User: The target is a YgiT-type zinc finger protein from Cyanophyceae.

Target sequence: MLPIDKCVVCNGNLLETNVTEIIKGGGNTATLKVKALVCQNCGERFYHADTIRRFETIKLKLEKQETQDLIPVGQSFEVA

Starting antibody Fv, numbered sequentially along each chain: VH: QVQLQESGGGLVNLGGSMTLSCVASGFKLSYYEMSWVRQTPEKTLELVAAIGAASGQKYYPDTLKGRVTISRDNAKKTLYLQMSSLNFEDTALYYCARDNSDGEYIEYWGQGTTVTVSS VL: DIELTQSPPSLPVSLGDQVSISCRSSQSLVGELGDNYLHWYLQKPGQSPKLVIYKASNRASGVPDRFSGSGSGTDFTLKISRVAAEDLGLYFCSQSVQILWTFGSGTKLEIK

Here is the predicted structure of the unmutated complex.
């Protein structure tokens, strides 16, 4: 459990659920499913510290172009 | 070889301000979470501030929010701690610290720089 | 804040003794990913702290195998099987299960 009882933004109730997060870096995008506490009033998402550290690690790997352990899932396009 | 060298400590008047510096070598400062941890005269260790690697997100204890600021200059390989409204409880040995690559624990500590608050 | 209670605060020993240092947490130190985020540091006299054990039971690089860590959840132990002179100093436990890390009050390992 996170050390918070209520949403720190709006004081709403929190529900633990799986969410998909998008991490961007180095011209790449990665997605992962993680547990979050989601405010039922405003939708704000809250994470355990080790989950936040995981996001930081993934972002740093993307910045360094270290993507060999990632599964390609599709293409992205820049609109001219 | 990882090295962390703090400076900027010394004697400061009650209510004053000061900035501590930590020069890092042997690693890229932008790749690691960094922190300032102080040791009181009673030998108690306290986190003062932390800064994330990729995000640069800054974290402070509630008791210090509003009067401390952590920052870094990656080009100069230097971490900073700015403190204002100093009181006697800020007298301590201040360490610069580097986490392991996953940000899970302190892997390296600097030598420390002493701040003494007097009236 | 998570409080870490170390016992004993002072531990007089003879060289060669087997000793244990306790760290108890006011809250579970198990993270969402399943790790125990409890770490041990040694501050030798006149020196900065150095990592000894990370994530409850893993020895840091260069730490002799006479050091071992155990425990999970709220109750953790550091053991030294044969205390050597270089093991003397101030031991701290620390938690990183929360963003804002806290430290135990310390255990001083010293010669009788």
């Amino acid at each position: 459990m996170l050390p918070i009882d209520k949403c720190v933004v709006c004081n709403g109730n929190l529900l633990e659920t799986n969410v998909t997060e998008i991490i961007k870096g180095g011209g790449n995008t990665a997605t992962l499913k993680v547990k979050a506490l989601v405010c039922q009033n405003c939708g704000e998402r809250f994470y355990h510290a080790d989950t936040i550290r995981r996001f930081e690690t993934i972002k740093l790997k993307l910045e360094k172009q270290e993507t060999q352990d990632l599964i390609p899932v599709g293409q992205s396009f820049e609109v001219a | 070889q990882v090295q962390l060298q703090e400076s900027g400590g010394g004697l400061v008047n009650l209510g004053g301000s000061m900035t501590l510096s930590c020069v890092a070598s042997g690693f890229k400062l932008s790749y690691y979470e960094m922190s300032w941890v102080r040791q009181t005269p009673e030998k108690t260790l306290e986190l003062v501030a932390a800064i994330g690697a990729a995000s640069g997100q800054k974290y402070y204890p509630d008791t210090l929010k509003g009067r401390v600021t952590i920052s870094r200059d990656n080009a100069k390989k230097t971490l900073y701690l700015q403190m204002s409204s100093l009181n006697f409880e800020d007298t301590a040995l201040y360490y610069c610290a580097r986490d392991n690559s996953d940000g899970e624990y302190i892997e390296y500590w600097g030598q420390g720089t002493t701040v003494t608050v007097s009236s | 804040d998570i409080e870490l209670t170390q016992s004993p605060p002072s531990l007089p020993v003879s060289l060669g003794d087997q000793v244990s240092i306790s760290c108890r947490s006011s809250q579970s130190l198990v993270g969402e990913l399943g790790d125990n985020y409890l770490h041990w540091y040694l501050q030798k006299p006149g020196q900065s702290p150095k990592l000894v054990i990370y994530k409850a039971s893993n020895r840091a690089s260069g730490v002799p195998d006479r050091f071992s860590g155990s425990g999970s959840g709220t109750d953790f132990t550091l053991k030294i099987s044969r205390v050597a002179a270089e093991d003397l100093g101030l031991y701290f436990c620390s938690q990183s299960v929360q963003i804002l890390w806290t430290f135990g009050s310390g255990t001083k390992l010293e010669i009788k």

All structures and outcomes here are computed, and none has been measured.

What does heavy A53L/S55R with light S96H/V97A do?

Expert: Heavy S55 hydrogen-bonds to target E56, which heavy A53 grazes. The light S96 backbone bonds to target R53, and light V97 brushes target A49. The variant underperforms in silico and has no reliable pose. Arginine may be a poor substitute for serine's short hydroxyl, even beside an acid.

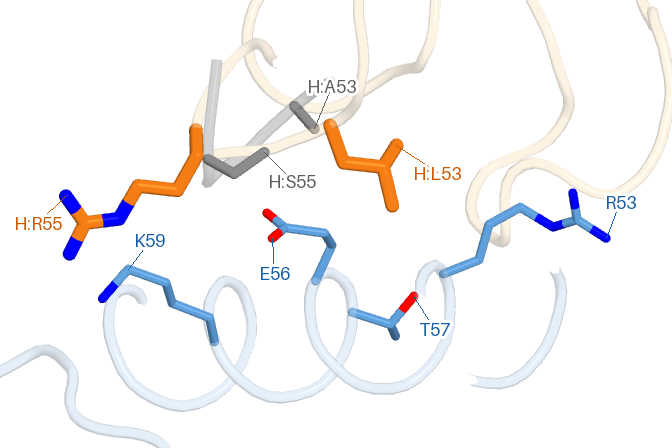
Heavy S55R/A53L near target R53, E56, T57 and K59, with old side chains gray, new ones orange and target residues blue. In every panel, a dashed line is a polar contact in that particular model; a bond that most other predictions lack is treated as absent in the text.

User: What about heavy A54G/D102F with light L33N?

Expert: Heavy A54 bonds to target E56 through its backbone and packs on target K59. Heavy D102 hydrogen-bonds to target T57, while light L33 packs and bonds with target D50. Predicted affinity is much lower, and the placement is uncertain. Glycine removes a packing methyl and phenylalanine a polar partner, so either could contribute.

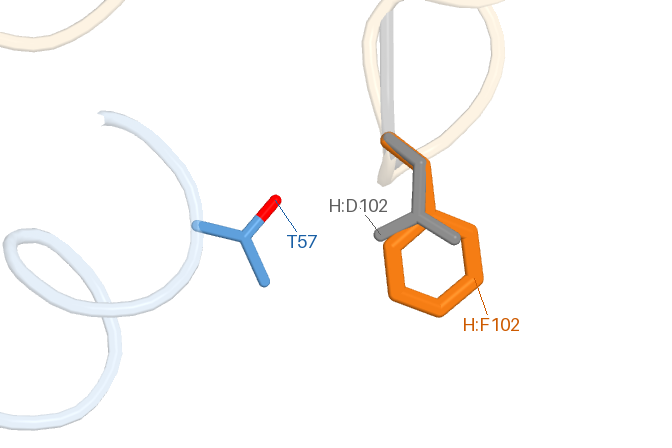
Heavy D102F beside target T57, overlaid on the reference pose.

User: And heavy S30K with light L33I/S96L?

Expert: Heavy S30 skims target L60, and the backbones of light L33 and S96 bond to target D50 and R53. This variant scores far below the reference, with no dependable pose. Branching or added bulk might displace those backbones.

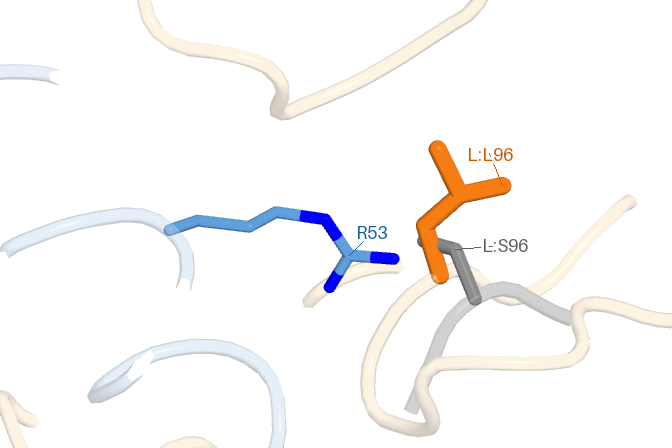
Light S96L beside target R53.

User: How does heavy Y31Q/G103P with light Y37F/V97I fare?

Expert: Heavy Y31 rests on target L60 and K64, and the heavy G103 backbone bonds to target R53. Light Y37 hydrogen-bonds to target D50, while light V97 grazes target A49. The modelled interface deteriorates sharply, leaving no trustworthy pose. Proline may distort the loop beside target R53, and phenylalanine lacks tyrosine's hydroxyl, but the effects cannot be separated.

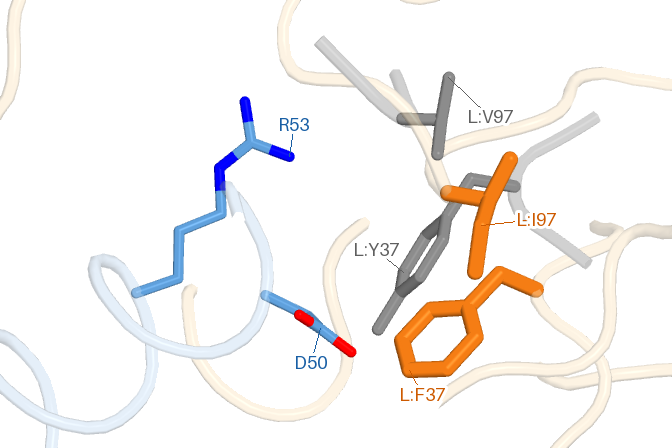
Light Y37F/V97I with target D50 and R53.

User: What happens with heavy S30D/D102I and light V97I?

Expert: Heavy D102 bonds to target T57, whereas heavy S30 and light V97 only brush target L60 and A49. The edits are predicted to diminish binding greatly, and the pose is unresolved. Replacing the aspartate is a plausible cause, shared with heavy D102F.

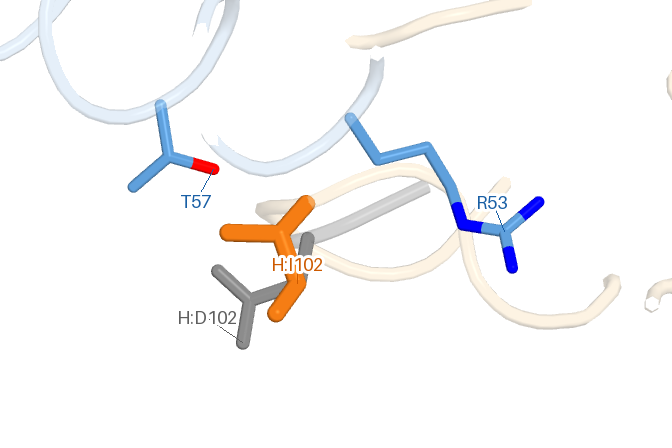
Heavy D102I near target R53 and T57, superimposed on the reference pose.

User: And heavy A54Y/Y59M with light L33A/S96L?

Expert: Heavy A54 lies against target E56 and K59, and heavy Y59 grazes target I52. Light L33 and S96 bond to target D50 and R53. The variant underperforms badly in silico, without a settled pose. Tyrosine may crowd the target helix, though light S96L is also a recurring suspect.

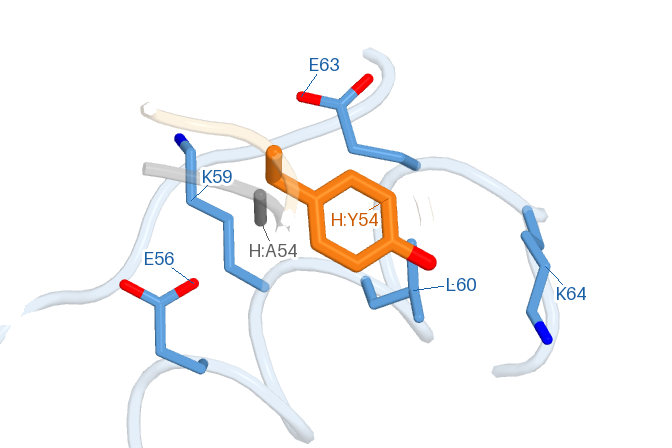
Heavy A54Y near target E56, K59, L60, E63 and K64, overlaid on the reference pose.

User: What about heavy G52L/A53P with light E32D?

Expert: Heavy G52 has no lasting contact, and heavy A53 grazes target E56. Light E32 forms a salt bridge with target K35 and bonds to target H48 and D50, but sits near the like-charged target E16.

The modelled interface improves, making this the reference. Heavy L52 and P53 pack on target E56, with the proline also taking up target L60, which heavy Y31 releases. Light D32 gives up the salt bridge, bonds to target H48 and T51, and now has target D50 as its like-charged neighbor. Light V97 gains a backbone bond to target A49. Fuller packing and a shorter polar side chain may both help.

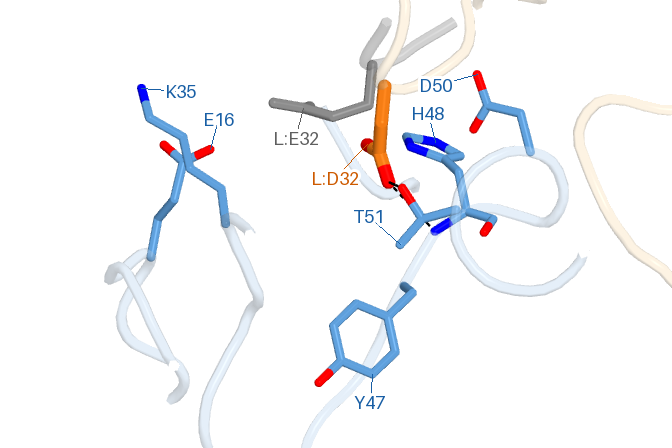
Light E32D among target E16, K35, Y47, H48, D50 and T51.

User: How about heavy Y31D with light D32T/Q98E/I99L?

Expert: Heavy Y31 packs on target K64, and light D32 bonds to target H48, D50 and T51. Light Q98 rests on target P3, and light I99 on target A49 and I52.

The variant scores above the reference and replaces it. Heavy D31 forms a salt bridge with target K64, and neutral light T32 hydrogen-bonds to target D50. Light E98 makes only faint contacts, and light L99 keeps target A49. Better charge matching probably outweighs the bonds that light L33 and Y37 lose to target D50.

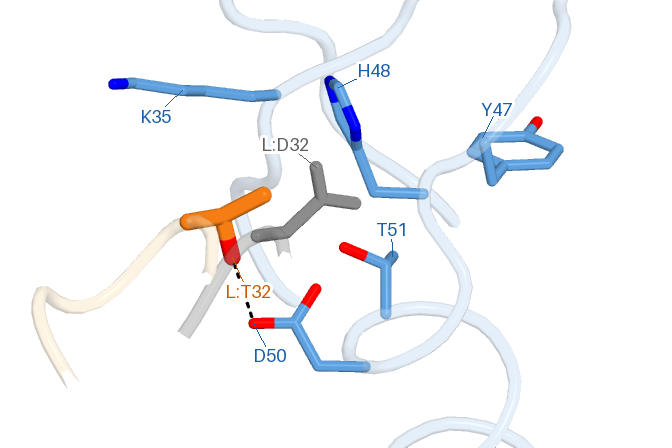
Light D32T with target K35, Y47, H48, D50 and T51.

User: What does heavy S55N with light E98F do?

Expert: Heavy S55 bonds to target E56 through backbone and side chain, while light E98 skims target M1, P3, A49 and R53. Predicted affinity is far lower, with no convincing pose. Asparagine may not reproduce the hydroxyl's geometry, or the phenyl ring may fit poorly.

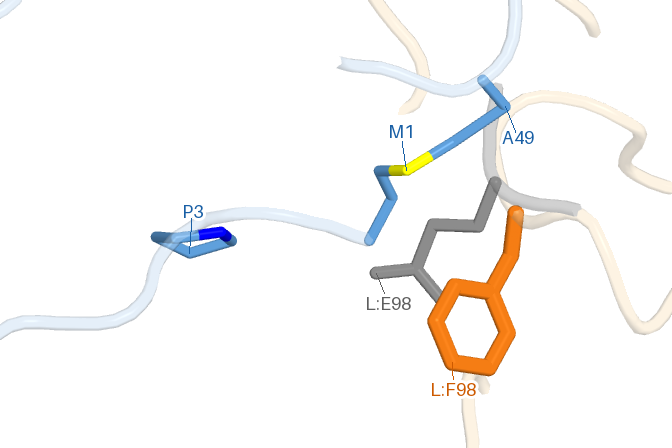
Light E98F near target M1, P3 and A49.

User: And heavy D31E/E33D/L52D/S55D?

Expert: Heavy D31 pairs with target K64, heavy E33 brushes target R53, and heavy L52 and S55 both engage target E56. The modelled interface deteriorates severely, and no firm pose emerges. Two new carboxylates beside target E56 would likely repel it.

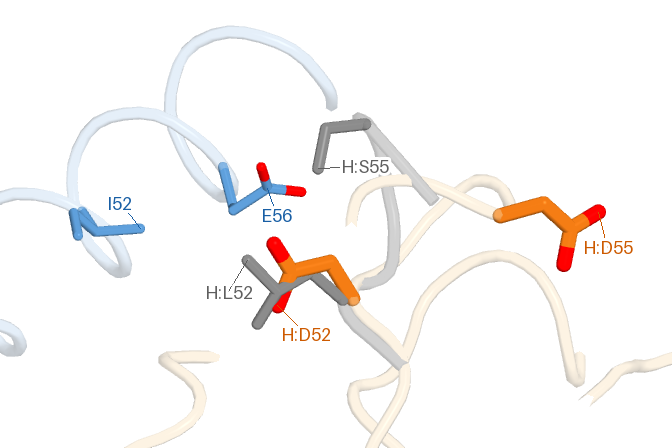
Heavy S55D/L52D near target I52 and E56, placed on the reference pose.

User: What about light T32D/L33D/V97A/E98Q?

Expert: Light T32 packs on target H48 and bonds to target D50. The other three touch lightly, L33 near target D50 and R54, and V97 and E98 near target M1 and A49. The variant scores below the reference. Light D32 regains bonds to target H48 and T51, and light D33 makes a backbone bond to target D50, while light A97 and Q98 stay marginal. Both aspartates sit near the negative target D50, which probably outweighs the added bonds.

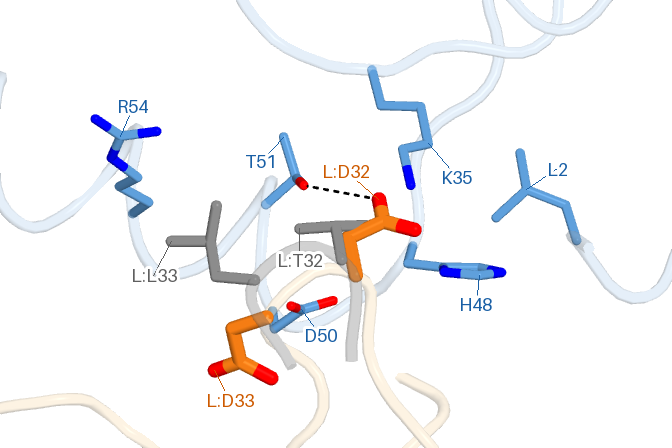
Light T32D/L33D among target L2, K35, H48, D50, T51 and R54.

User: How does heavy D31E/A54G/D102S with light T32R fare?

Expert: Heavy D31 pairs with target K64, heavy A54 packs on target E56, K59 and L60, and heavy D102 now just grazes target R53 and T57. Light T32 holds target H48 and D50. The variant is predicted to diminish binding steeply, and its placement is unclear. Glycine sacrifices packing, and arginine may be too long despite complementing target D50.

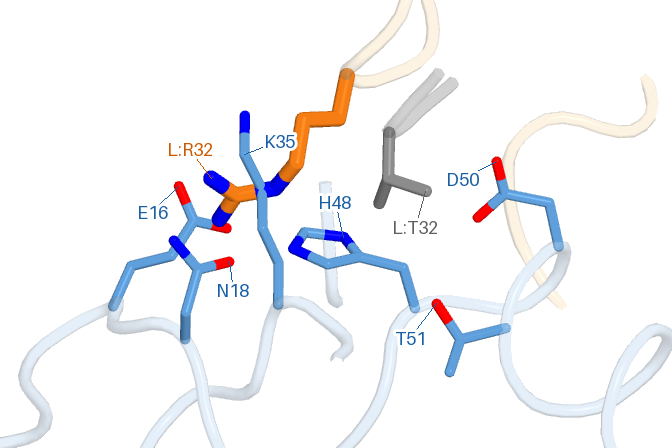
Light T32R near target E16, N18, K35, H48, D50 and T51, overlaid on the reference pose.

User: And light L33M/V97F?

Expert: Light L33 brushes target D50 and R54, and light V97 brushes target M1 and A49. Predicted affinity is essentially unchanged, so the reference stays. Light M33 skims target D50, and light F97 skims target M1, H48 and A49. Both seem peripheral enough to tolerate these hydrophobic replacements.

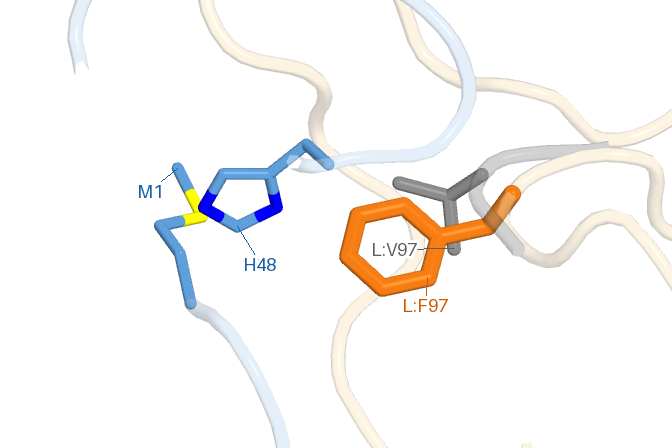
Light V97F beside target M1 and H48.

User: What happens with heavy S55Y and light T32R/L33Y?

Expert: Heavy S55 and light T32 hydrogen-bond to target E56 and D50, respectively, and light L33 grazes target D50 and R54. The variant underperforms heavily in silico and lacks a credible pose. Large residues replace two small hydroxyl-bearing ones, so crowding is plausible.

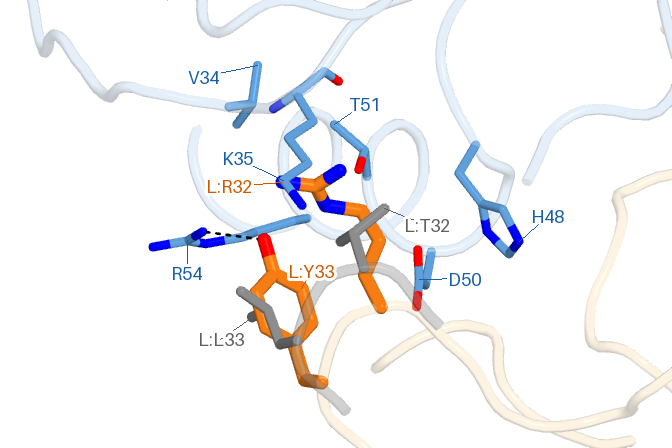
Light T32R/L33Y with target V34, K35, H48, D50, T51 and R54.

User: What about heavy S55T with light W101P?

Expert: Heavy S55 bonds to target E56, and light W101 only brushes target R53. The pair is predicted to boost binding and becomes the reference. Heavy T55 keeps both bonds and adds packing on target E56 and K59. Light P101 has no lasting contact, but the light E98 backbone gains a bond to target R53. Threonine's extra methyl may help, as may a reshaped light loop.

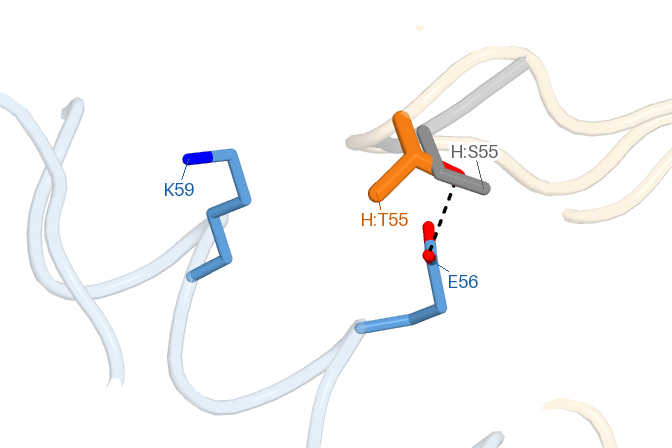
Heavy S55T beside target E56 and K59.

User: Which design is best overall, and what does this target want?

Expert: The last variant is best, scoring far above the start with a confidently modelled interface. It carries heavy Y31D/G52L/A53P/S55T and light E32T/Q98E/I99L/W101P.

Final sequence: VH: QVQLQESGGGLVNLGGSMTLSCVASGFKLSDYEMSWVRQTPEKTLELVAAILPATGQKYYPDTLKGRVTISRDNAKKTLYLQMSSLNFEDTALYYCARDNSDGEYIEYWGQGTTVTVSS VL: DIELTQSPPSLPVSLGDQVSISCRSSQSLVGTLGDNYLHWYLQKPGQSPKLVIYKASNRASGVPDRFSGSGSGTDFTLKISRVAAEDLGLYFCSQSVELLPTFGSGTKLEIK

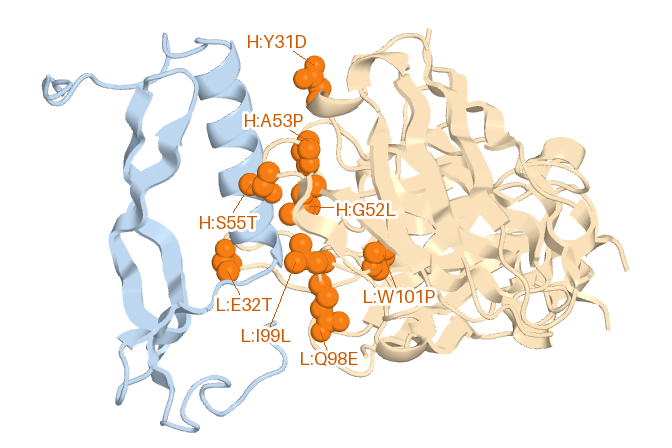
The final complex, with the target pale blue, the binder pale orange and side chains that differ from the start as orange spheres.

The predictions favor compact packing around target E56, K59 and L60, supplied by heavy L52, P53, A54 and T55, with a small hydroxyl at heavy 55. They also favor acids facing the target's basic residues: heavy D31 with K64 and heavy E33 with R53. Target R53 further bonds to the backbones of heavy G103 and light S96 and E98.

At target H48 and D50, the preference is for a small, neutral hydrogen-bonding residue such as light T32, with light Y37 packing alongside. Hydrophobic light L33 and L99 cover target R54, A49 and I52.

The predictions argue against extra acids beside target D50 or E56, arginine at light 32, bulk at heavy 54, heavy 55 or light 96, glycine at heavy 54, and replacing heavy D102. Because edits always come in groups, each single-position preference remains an inference.